# Side-chain requirements for a minibinder against replication factor A protein 3

The surface that the binder covers on replication factor A protein 3 of *Palpitomonas bilix* centres on a helix near the C-terminus. Nonpolar side chains line the helix and its flanking loops, while charged groups lie around the margins and in the nearby N-terminal segment. A 70-residue minibinder meets this surface largely through its β-strands. All structures here are computed, and the effect of each substitution is inferred from the predicted interface rather than measured.

Target sequence: MNSRRVSAQEVKTGAVGVGQQVTFVGRVASVNEGSAVFEDANKETLAVWAGLGTNYTAGTVFEVVGAVMEDRSIKESRCISFGEDFDLENYGSTLKLLKAKGSEIM

Starting binder sequence: EEEEVEVEEVDEEATLEELRRRYGVRYEATSEEDPRYVLFFGRKDGKRVAVHARRSEDGLTYKVLQVIRR

Here is the predicted structure of the unmutated complex.
């Protein structure tokens, strides 16, 4: 699967192109009809449109795979719930650490 | 911040159950560049834990590369 892991900032600033499939991890901050606002490990927010049958719950962390939309949101195609207790800070810090060490694989 | 980070380079092979018991991991994130590689996340002994590992060919075990504790 060639789905780049991205931050909310990367999506919002255009570092990834419209239509590009991405993997995003964040905590649901608020739920709207058919969508939710997520907060990532860097405390940046991003709108995500729910896929068919997906119900987002405030406080829950999800791993979302979806496409970047023209409005710089993500349209979810699938997601996995990591629950309310998932440590986003550990996730974000670990990815930064591995990149800084020059770890090729992650 | 005053967060202390420990990185342990290891050379061990473990099943998923052993990783859960030994390191307290509950969640996994597969590498986008090479799906043989994975990060596991959890908590053990009051610390945040991440385990960087490589899946074996048969998918039954993981070669642990690094254990990161916060």
């Amino acid at each position: 699967m060639n789905s780049r892991r991205v931050s909310a900032q990367e999506v919002k600033t255009g570092a990834v192109g419209v239509g590009q499939q991405v993997t995003f991890v964040g905590r649901v901050a608020s739920v709207n009809e058919g969508s939710a606002v997520f907060e990532d490990a860097n405390k940046e927010t991003l709108a995500v449109w729910a896929g068919l049958g997906t119900n987002y719950t405030a406080g829950t962390v999800f791993e979302v795979v979806g496409a970047v939309m023209e409005d710089r949101s993500i349209k979810e195609s699938r997601c996995i719930s990591f629950g309310e207790d998932f440590d986003l800070e550990n996730y974000g810090s670990t990815l930064k650490l591995l990149k800084a060490k020059g770890s090729e694989i992650m | 911040e005053e967060e202390e980070v420990e990185v342990e380079e290891v050379d061990e092979e473990a099943t998923l159950e052993e990783l859960r018991r030994r390191y307290g991991v509950r969640y996994e994130a597969t590498s986008e560049e090479d799906p043989r590689y994975v990060l596991f996340f959890g908590r053990k002994d009051g610390k945040r834990v991440a385990v960087h590992a490589r899946r074996s060919e048969d998918g039954l075990t993981y070669k642990v590369l690094q254990v990161i504790r916060r």

Each round alters the running best and is compared with it. Substitutions always refer to the binder.

## Round 1: E9W

Binder Glu9, in the first strand, forms a salt bridge with target Lys101. Its replacement by tryptophan is predicted to be neutral, and the starting design stays. Trp9 finds no lasting contact, so the salt bridge appears dispensable, as solvent-exposed ion pairs often are.

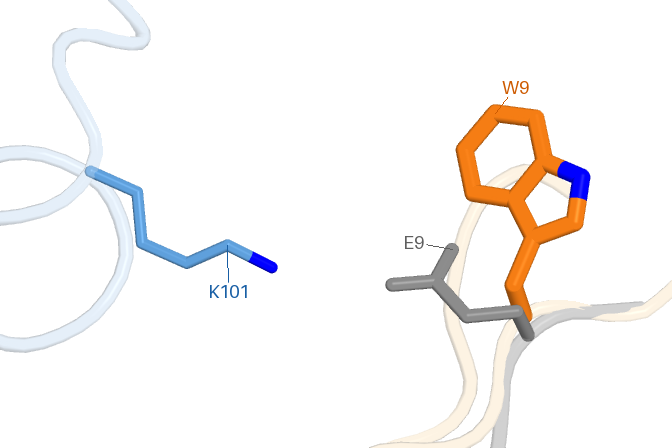
E9W is shown near target Lys101, with the old side chain in gray, the new one in orange and target residues in blue. Here and below, any dashes link polar atoms that lie close in one sampled model; a bond that most other predictions lack is treated as absent in the text.

## Round 2: L39R

Leu39, in the binder's fourth strand, rests against target Thr94, Leu98 and Met106. Arginine here is strongly disfavored by the calculation and is not kept. The model can no longer place the binder with confidence, plausibly because this largely nonpolar patch offers a buried charge no compensation for losing water.

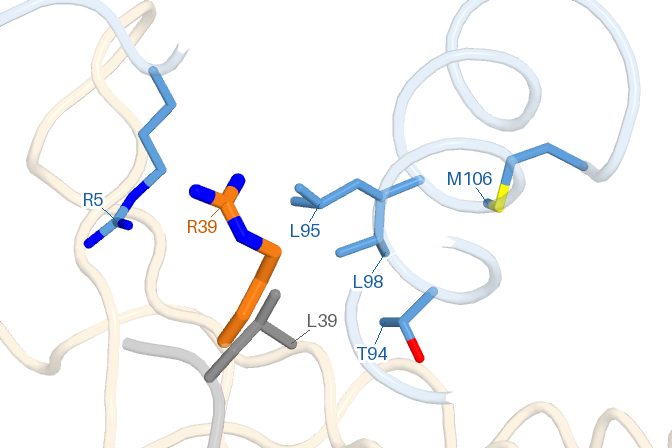
L39R is shown with target Thr94, Leu95, Leu98 and Met106.

## Round 3: T30G and F41L

Binder Thr30, in the third strand, hydrogen-bonds through its backbone to target Arg5. Phe41, in the fourth, lies against target Phe86, Asn90, Tyr91 and Thr94. With both substitutions, the modelled interaction gets much weaker, and the starting design stands.

Gly30 preserves the backbone bond, whereas Leu41 reaches only Phe86 and Tyr91, and binder Leu39 loses target Met106. Leucine may fill the site less well than an aromatic ring, but glycine could also loosen its strand, and the two effects cannot be separated.

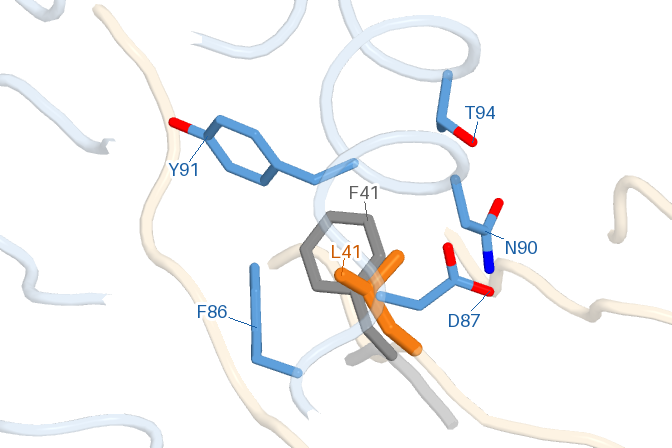
F41L is shown with target Phe86, Asn90, Tyr91 and Thr94.

## Round 4: F41N

Binder Phe41 alone now changes, giving up the ring that spans target Phe86, Asn90, Tyr91 and Thr94. The asparagine variant is expected to be a far weaker binder and is discarded. No reliable arrangement of the complex emerges. A short, polar amide is probably a poor replacement for a broad nonpolar face between the target's aromatic residues.

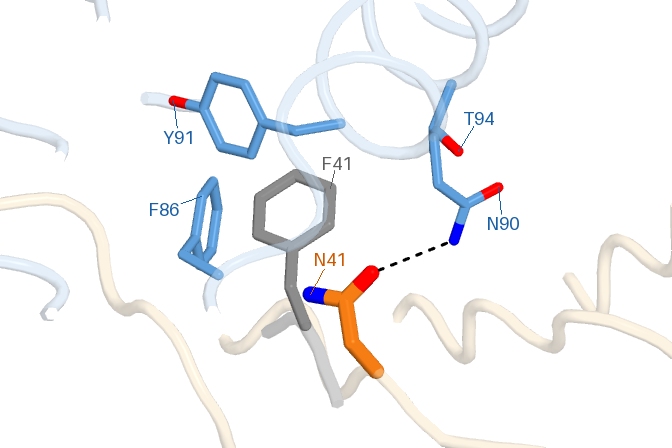
F41N is shown with target Phe86, Asn90, Tyr91 and Thr94.

## Round 5: L39V

Valine shortens binder Leu39, the side chain that touches target Thr94, Leu98 and Met106. The substitution is predicted to be severely deleterious, so leucine remains. The binder's position again becomes uncertain. Since valine is nonpolar and well suited to strands, the likely problem is insufficient reach toward the target.

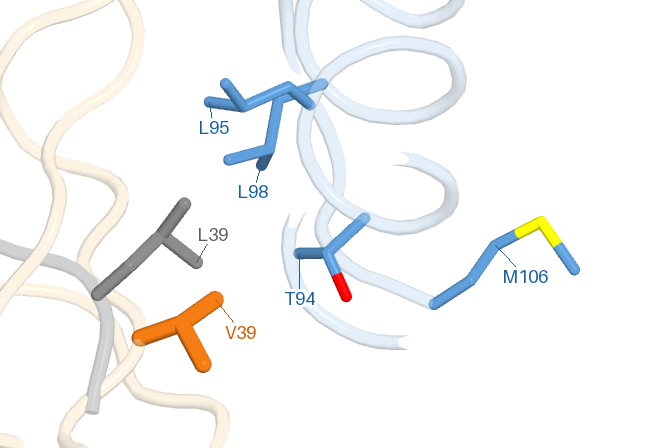
L39V is shown with target Thr94, Leu95, Leu98 and Met106.

## Round 6: T30V and S31V

Binder Thr30 supplies the backbone bond to target Arg5, and Ser31, in the following loop, contacts target Ile105 and Met106. The calculation disfavors the pair of valines, and neither is retained.

The backbone bond survives, but Val31 leaves the target's C-terminal tail and only grazes Arg5. Binder Leu39 also loses Met106. A looser hold on the tail may explain the result, although neither substitution is tested alone.

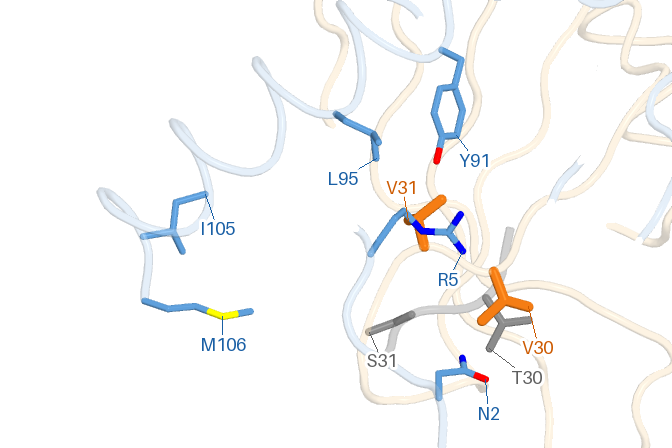
S31V and T30V are shown with target Arg5, Ile105 and Met106.

## Round 7: E32R

Glu32, in a binder loop, lies along target Ser3, Arg4 and Arg5. When its charge is reversed, the modelled interaction gets stronger, and E32R enters the running best.

Arg32 still touches Ser3 and Arg4, and extends to the target's strands, hydrogen-bonding to Thr23 and forming a salt bridge with Glu63. These gains apparently outweigh the nearby positive charges of target Arg5 and Arg78. A basic neighbourhood can thus accommodate arginine when an acidic partner is within reach.

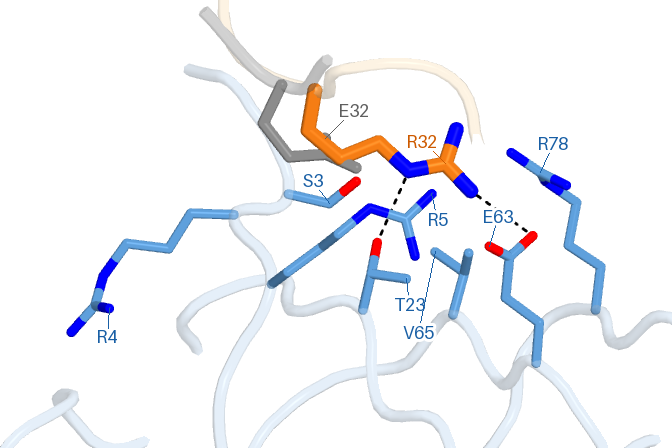
E32R is shown with target Arg5, Thr23, Glu63 and Arg78.

## Round 8: R32A

Alanine truncates binder Arg32, which bonds to target Thr23 and Glu63. This is predicted to be deleterious, and arginine stays. Ala32 touches only target Arg4. The comparison suggests that arginine contributes through its own interactions, beyond merely displacing the original glutamate.

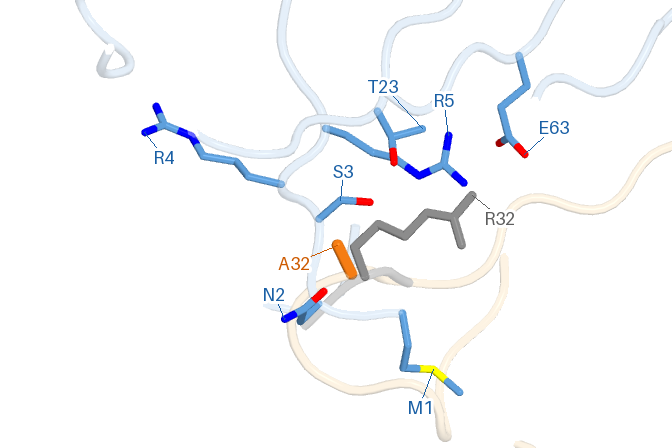
R32A is shown with target Arg4, Thr23 and Glu63.

## Round 9: R43N

Binder Arg43, in the fourth strand, pairs with target Asp87 in the starting design but only brushes it in the running best. With asparagine, a weaker binder is expected, and the substitution is dropped.

Asn43 has no persistent target contact. Elsewhere, binder Ile68 shifts from target Leu97 to Leu98, and binder Val7 meets Leu97. Lost longer-range attraction to Asp87 could matter, but the contacts do not clearly explain the outcome.

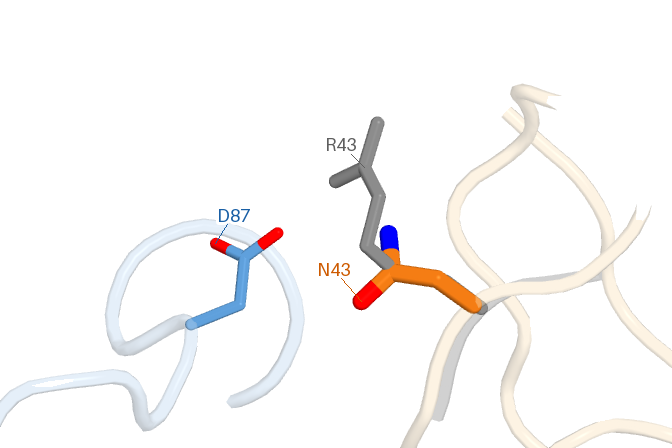
R43N is shown with target Asp87.

## Round 10: L39M

Methionine offers a longer, unbranched alternative to binder Leu39 against target Thr94, Leu98 and Met106. The modelled interaction weakens, though without the collapse seen for arginine or valine, and the running best is unchanged. Met39 retains only Leu98. Together, the variants suggest that this site selects for leucine's shape as well as its hydrophobicity.

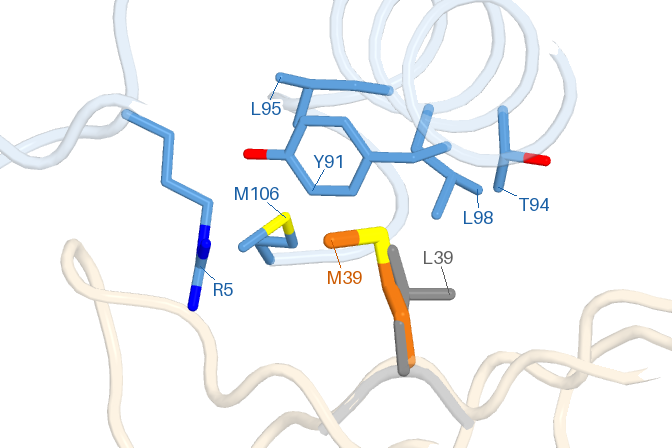
L39M is shown with target Thr94, Leu98 and Met106.

## Round 11: E1A and I68L

Glu1, at the binder's N-terminus, has no regular contact with the target, while Ile68, in the sixth strand, touches target Leu97. The calculation neither favors nor disfavors the pair, which is not carried forward.

Ala1 remains free of the target, and Leu68 keeps Leu97, which binder Val5 now also reaches. This nonpolar contact seems to tolerate either branching pattern.

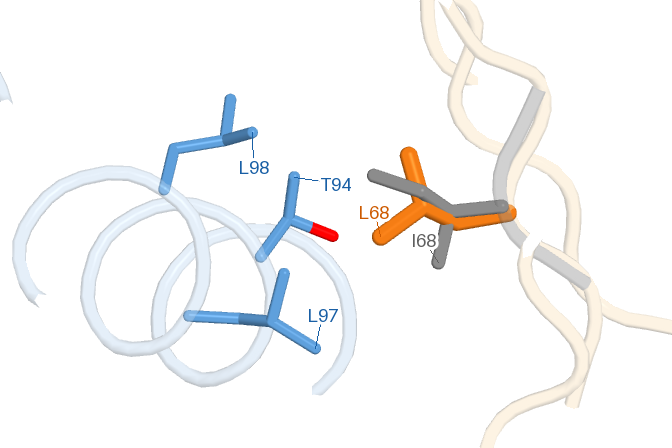
I68L is shown with target Thr94, Leu97 and Leu98.

## Round 12: A29M

Ala29, in the binder's third strand, makes only glancing contact with target Arg5, Glu63, Tyr91 and Met106. Methionine is predicted to be beneficial and joins Arg32 in the running best.

Met29 settles against target Val25, Phe82, Phe86 and Tyr91, while binder Val7 gains target Leu97. The flexible, sulfur-containing side chain probably fills a hydrophobic hollow that alanine leaves largely empty.

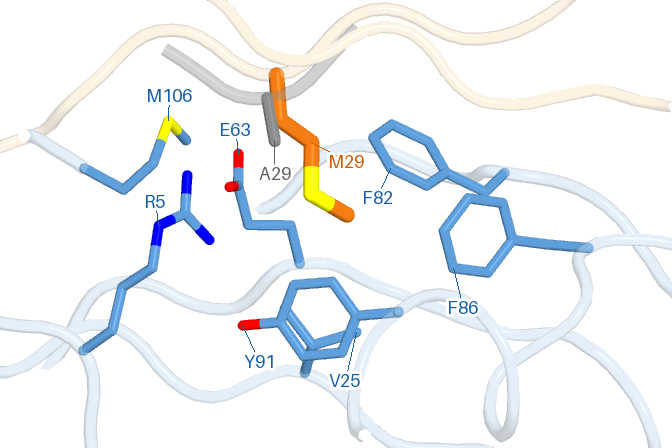
A29M is shown with target Val25, Phe82, Phe86 and Tyr91.

## Round 13: E33T and V49T

Binder Glu33 sits in a loop near the like charge of target Glu104. Val49, in the fifth strand, makes a backbone hydrogen bond to target Asn90. With threonine at both positions, the modelled interaction is about as strong as before, so the running best stands.

Thr33 hydrogen-bonds to the backbone of target Ile105, and Thr49 preserves the Asn90 bond. The new bond may simply replace one made with water.

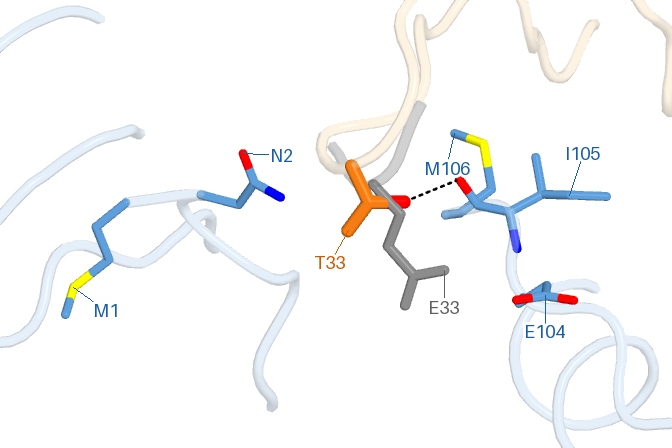
E33T is shown with target Glu104, Ile105 and Met106.

## Round 14: H52Y and Q66L

Binder His52, in the fifth strand, lightly touches target Leu98, Ser103 and Ile105. Gln66, in the sixth, skims target Leu98, Lys101 and Ser103. The double substitution is favored by the calculation, and both changes pass into the running best.

Tyr52 lies against target Glu104, Ile105 and Met106 and hydrogen-bonds to the Ile105 backbone. Leu66 contacts Lys101 and Glu104, presumably along their aliphatic portions. Binder Arg32 also gains a main-chain hydrogen bond with target Met106. The pair appears to secure the target's tail, though the share of each substitution is unknown.

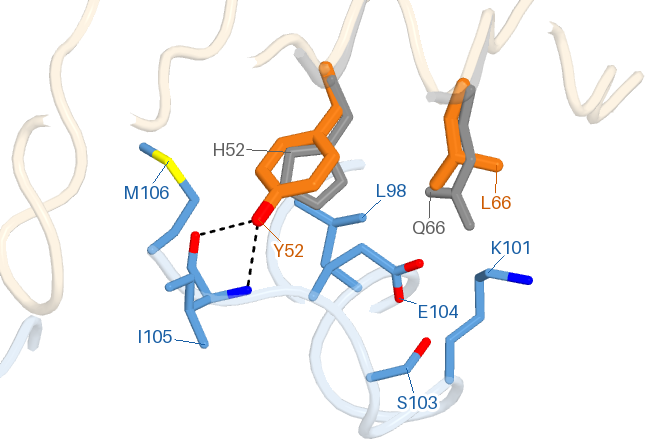
H52Y and Q66L are shown with target Lys101, Glu104, Ile105 and Met106.

## Round 15: E33Q and R70Q

Binder Glu33 now rests on target Ile105, and the terminal Arg70 touches and hydrogen-bonds to target Ser93. Glutamine at both sites is predicted to be neutral and is not adopted.

Gln33 contacts Ile105 and Met106, while Gln70 maintains a hydrogen bond to Ser93. Neither charge seems essential, although opposing effects could cancel.

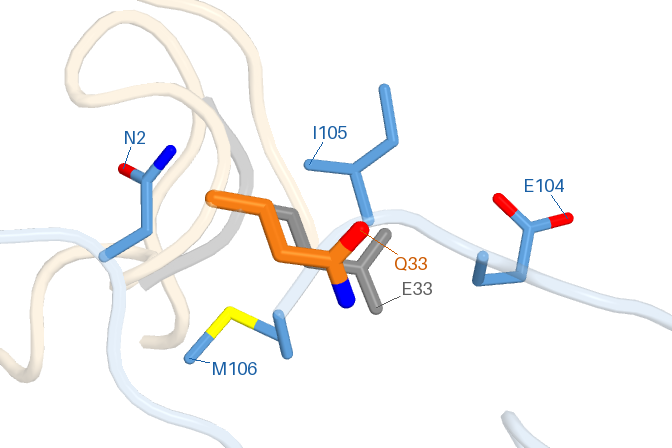
E33Q is shown with target Glu104, Ile105 and Met106.

## Round 16: S31M and F41R

Binder Ser31 touches target Met106, and Phe41 still covers target Phe86, Asn90, Tyr91 and Thr94. This variant is expected to bind far more weakly and is set aside.

The prediction yields no dependable binding mode. Placing a charge in the aromatic site is a likely cause, consistent with F41N, but crowding by Met31 cannot be excluded.

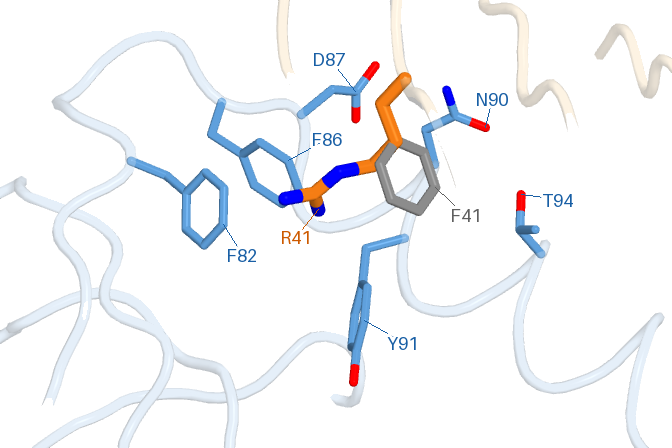
F41R is shown with target Phe86, Asn90, Tyr91 and Thr94, with the variant superimposed on the earlier design's pose.

## The final design

The best design overall is that of round 14, carrying A29M, E32R, H52Y and Q66L. Its interface is modelled with confidence, and it is predicted to be a much stronger binder than the starting design.

Final binder sequence: EEEEVEVEEVDEEATLEELRRRYGVRYEMTSREDPRYVLFFGRKDGKRVAVYARRSEDGLTYKVLLVIRR

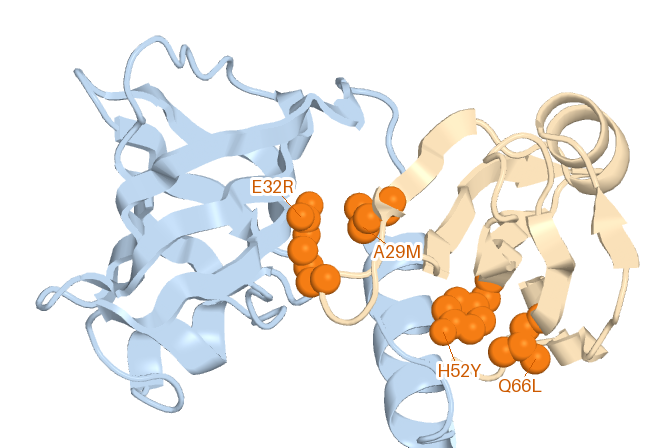
The final complex is shown with the target in pale blue, the binder in pale orange and the side chains that differ from the start as orange spheres.

## What the target wants from a binder

The predictions favor a closely fitted hydrophobic centre. Binder position 39 prefers leucine against target Thr94, Leu98 and Met106, and position 41 prefers phenylalanine against target Phe86, Asn90, Tyr91 and Thr94. At position 29, a long nonpolar side chain, methionine, reaches target Phe82 and Tyr91.

Around this centre, the calculations favor arginine at binder position 32, paired with target Glu63, and the combination of Tyr52 and Leu66 against the target's helix end and tail. Arginine is also preferred to asparagine at position 43. Binder positions 30 and 49 contribute backbone bonds, while positions 9, 33, 68 and 70 appear tolerant of the substitutions tried.

The changes to avoid, according to the predictions, are charged, shorter or unbranched replacements for Leu39, small polar and probably charged replacements for Phe41, and truncation of Arg32. Bulkier residues at position 31 also warrant caution, although they are tested only in combination.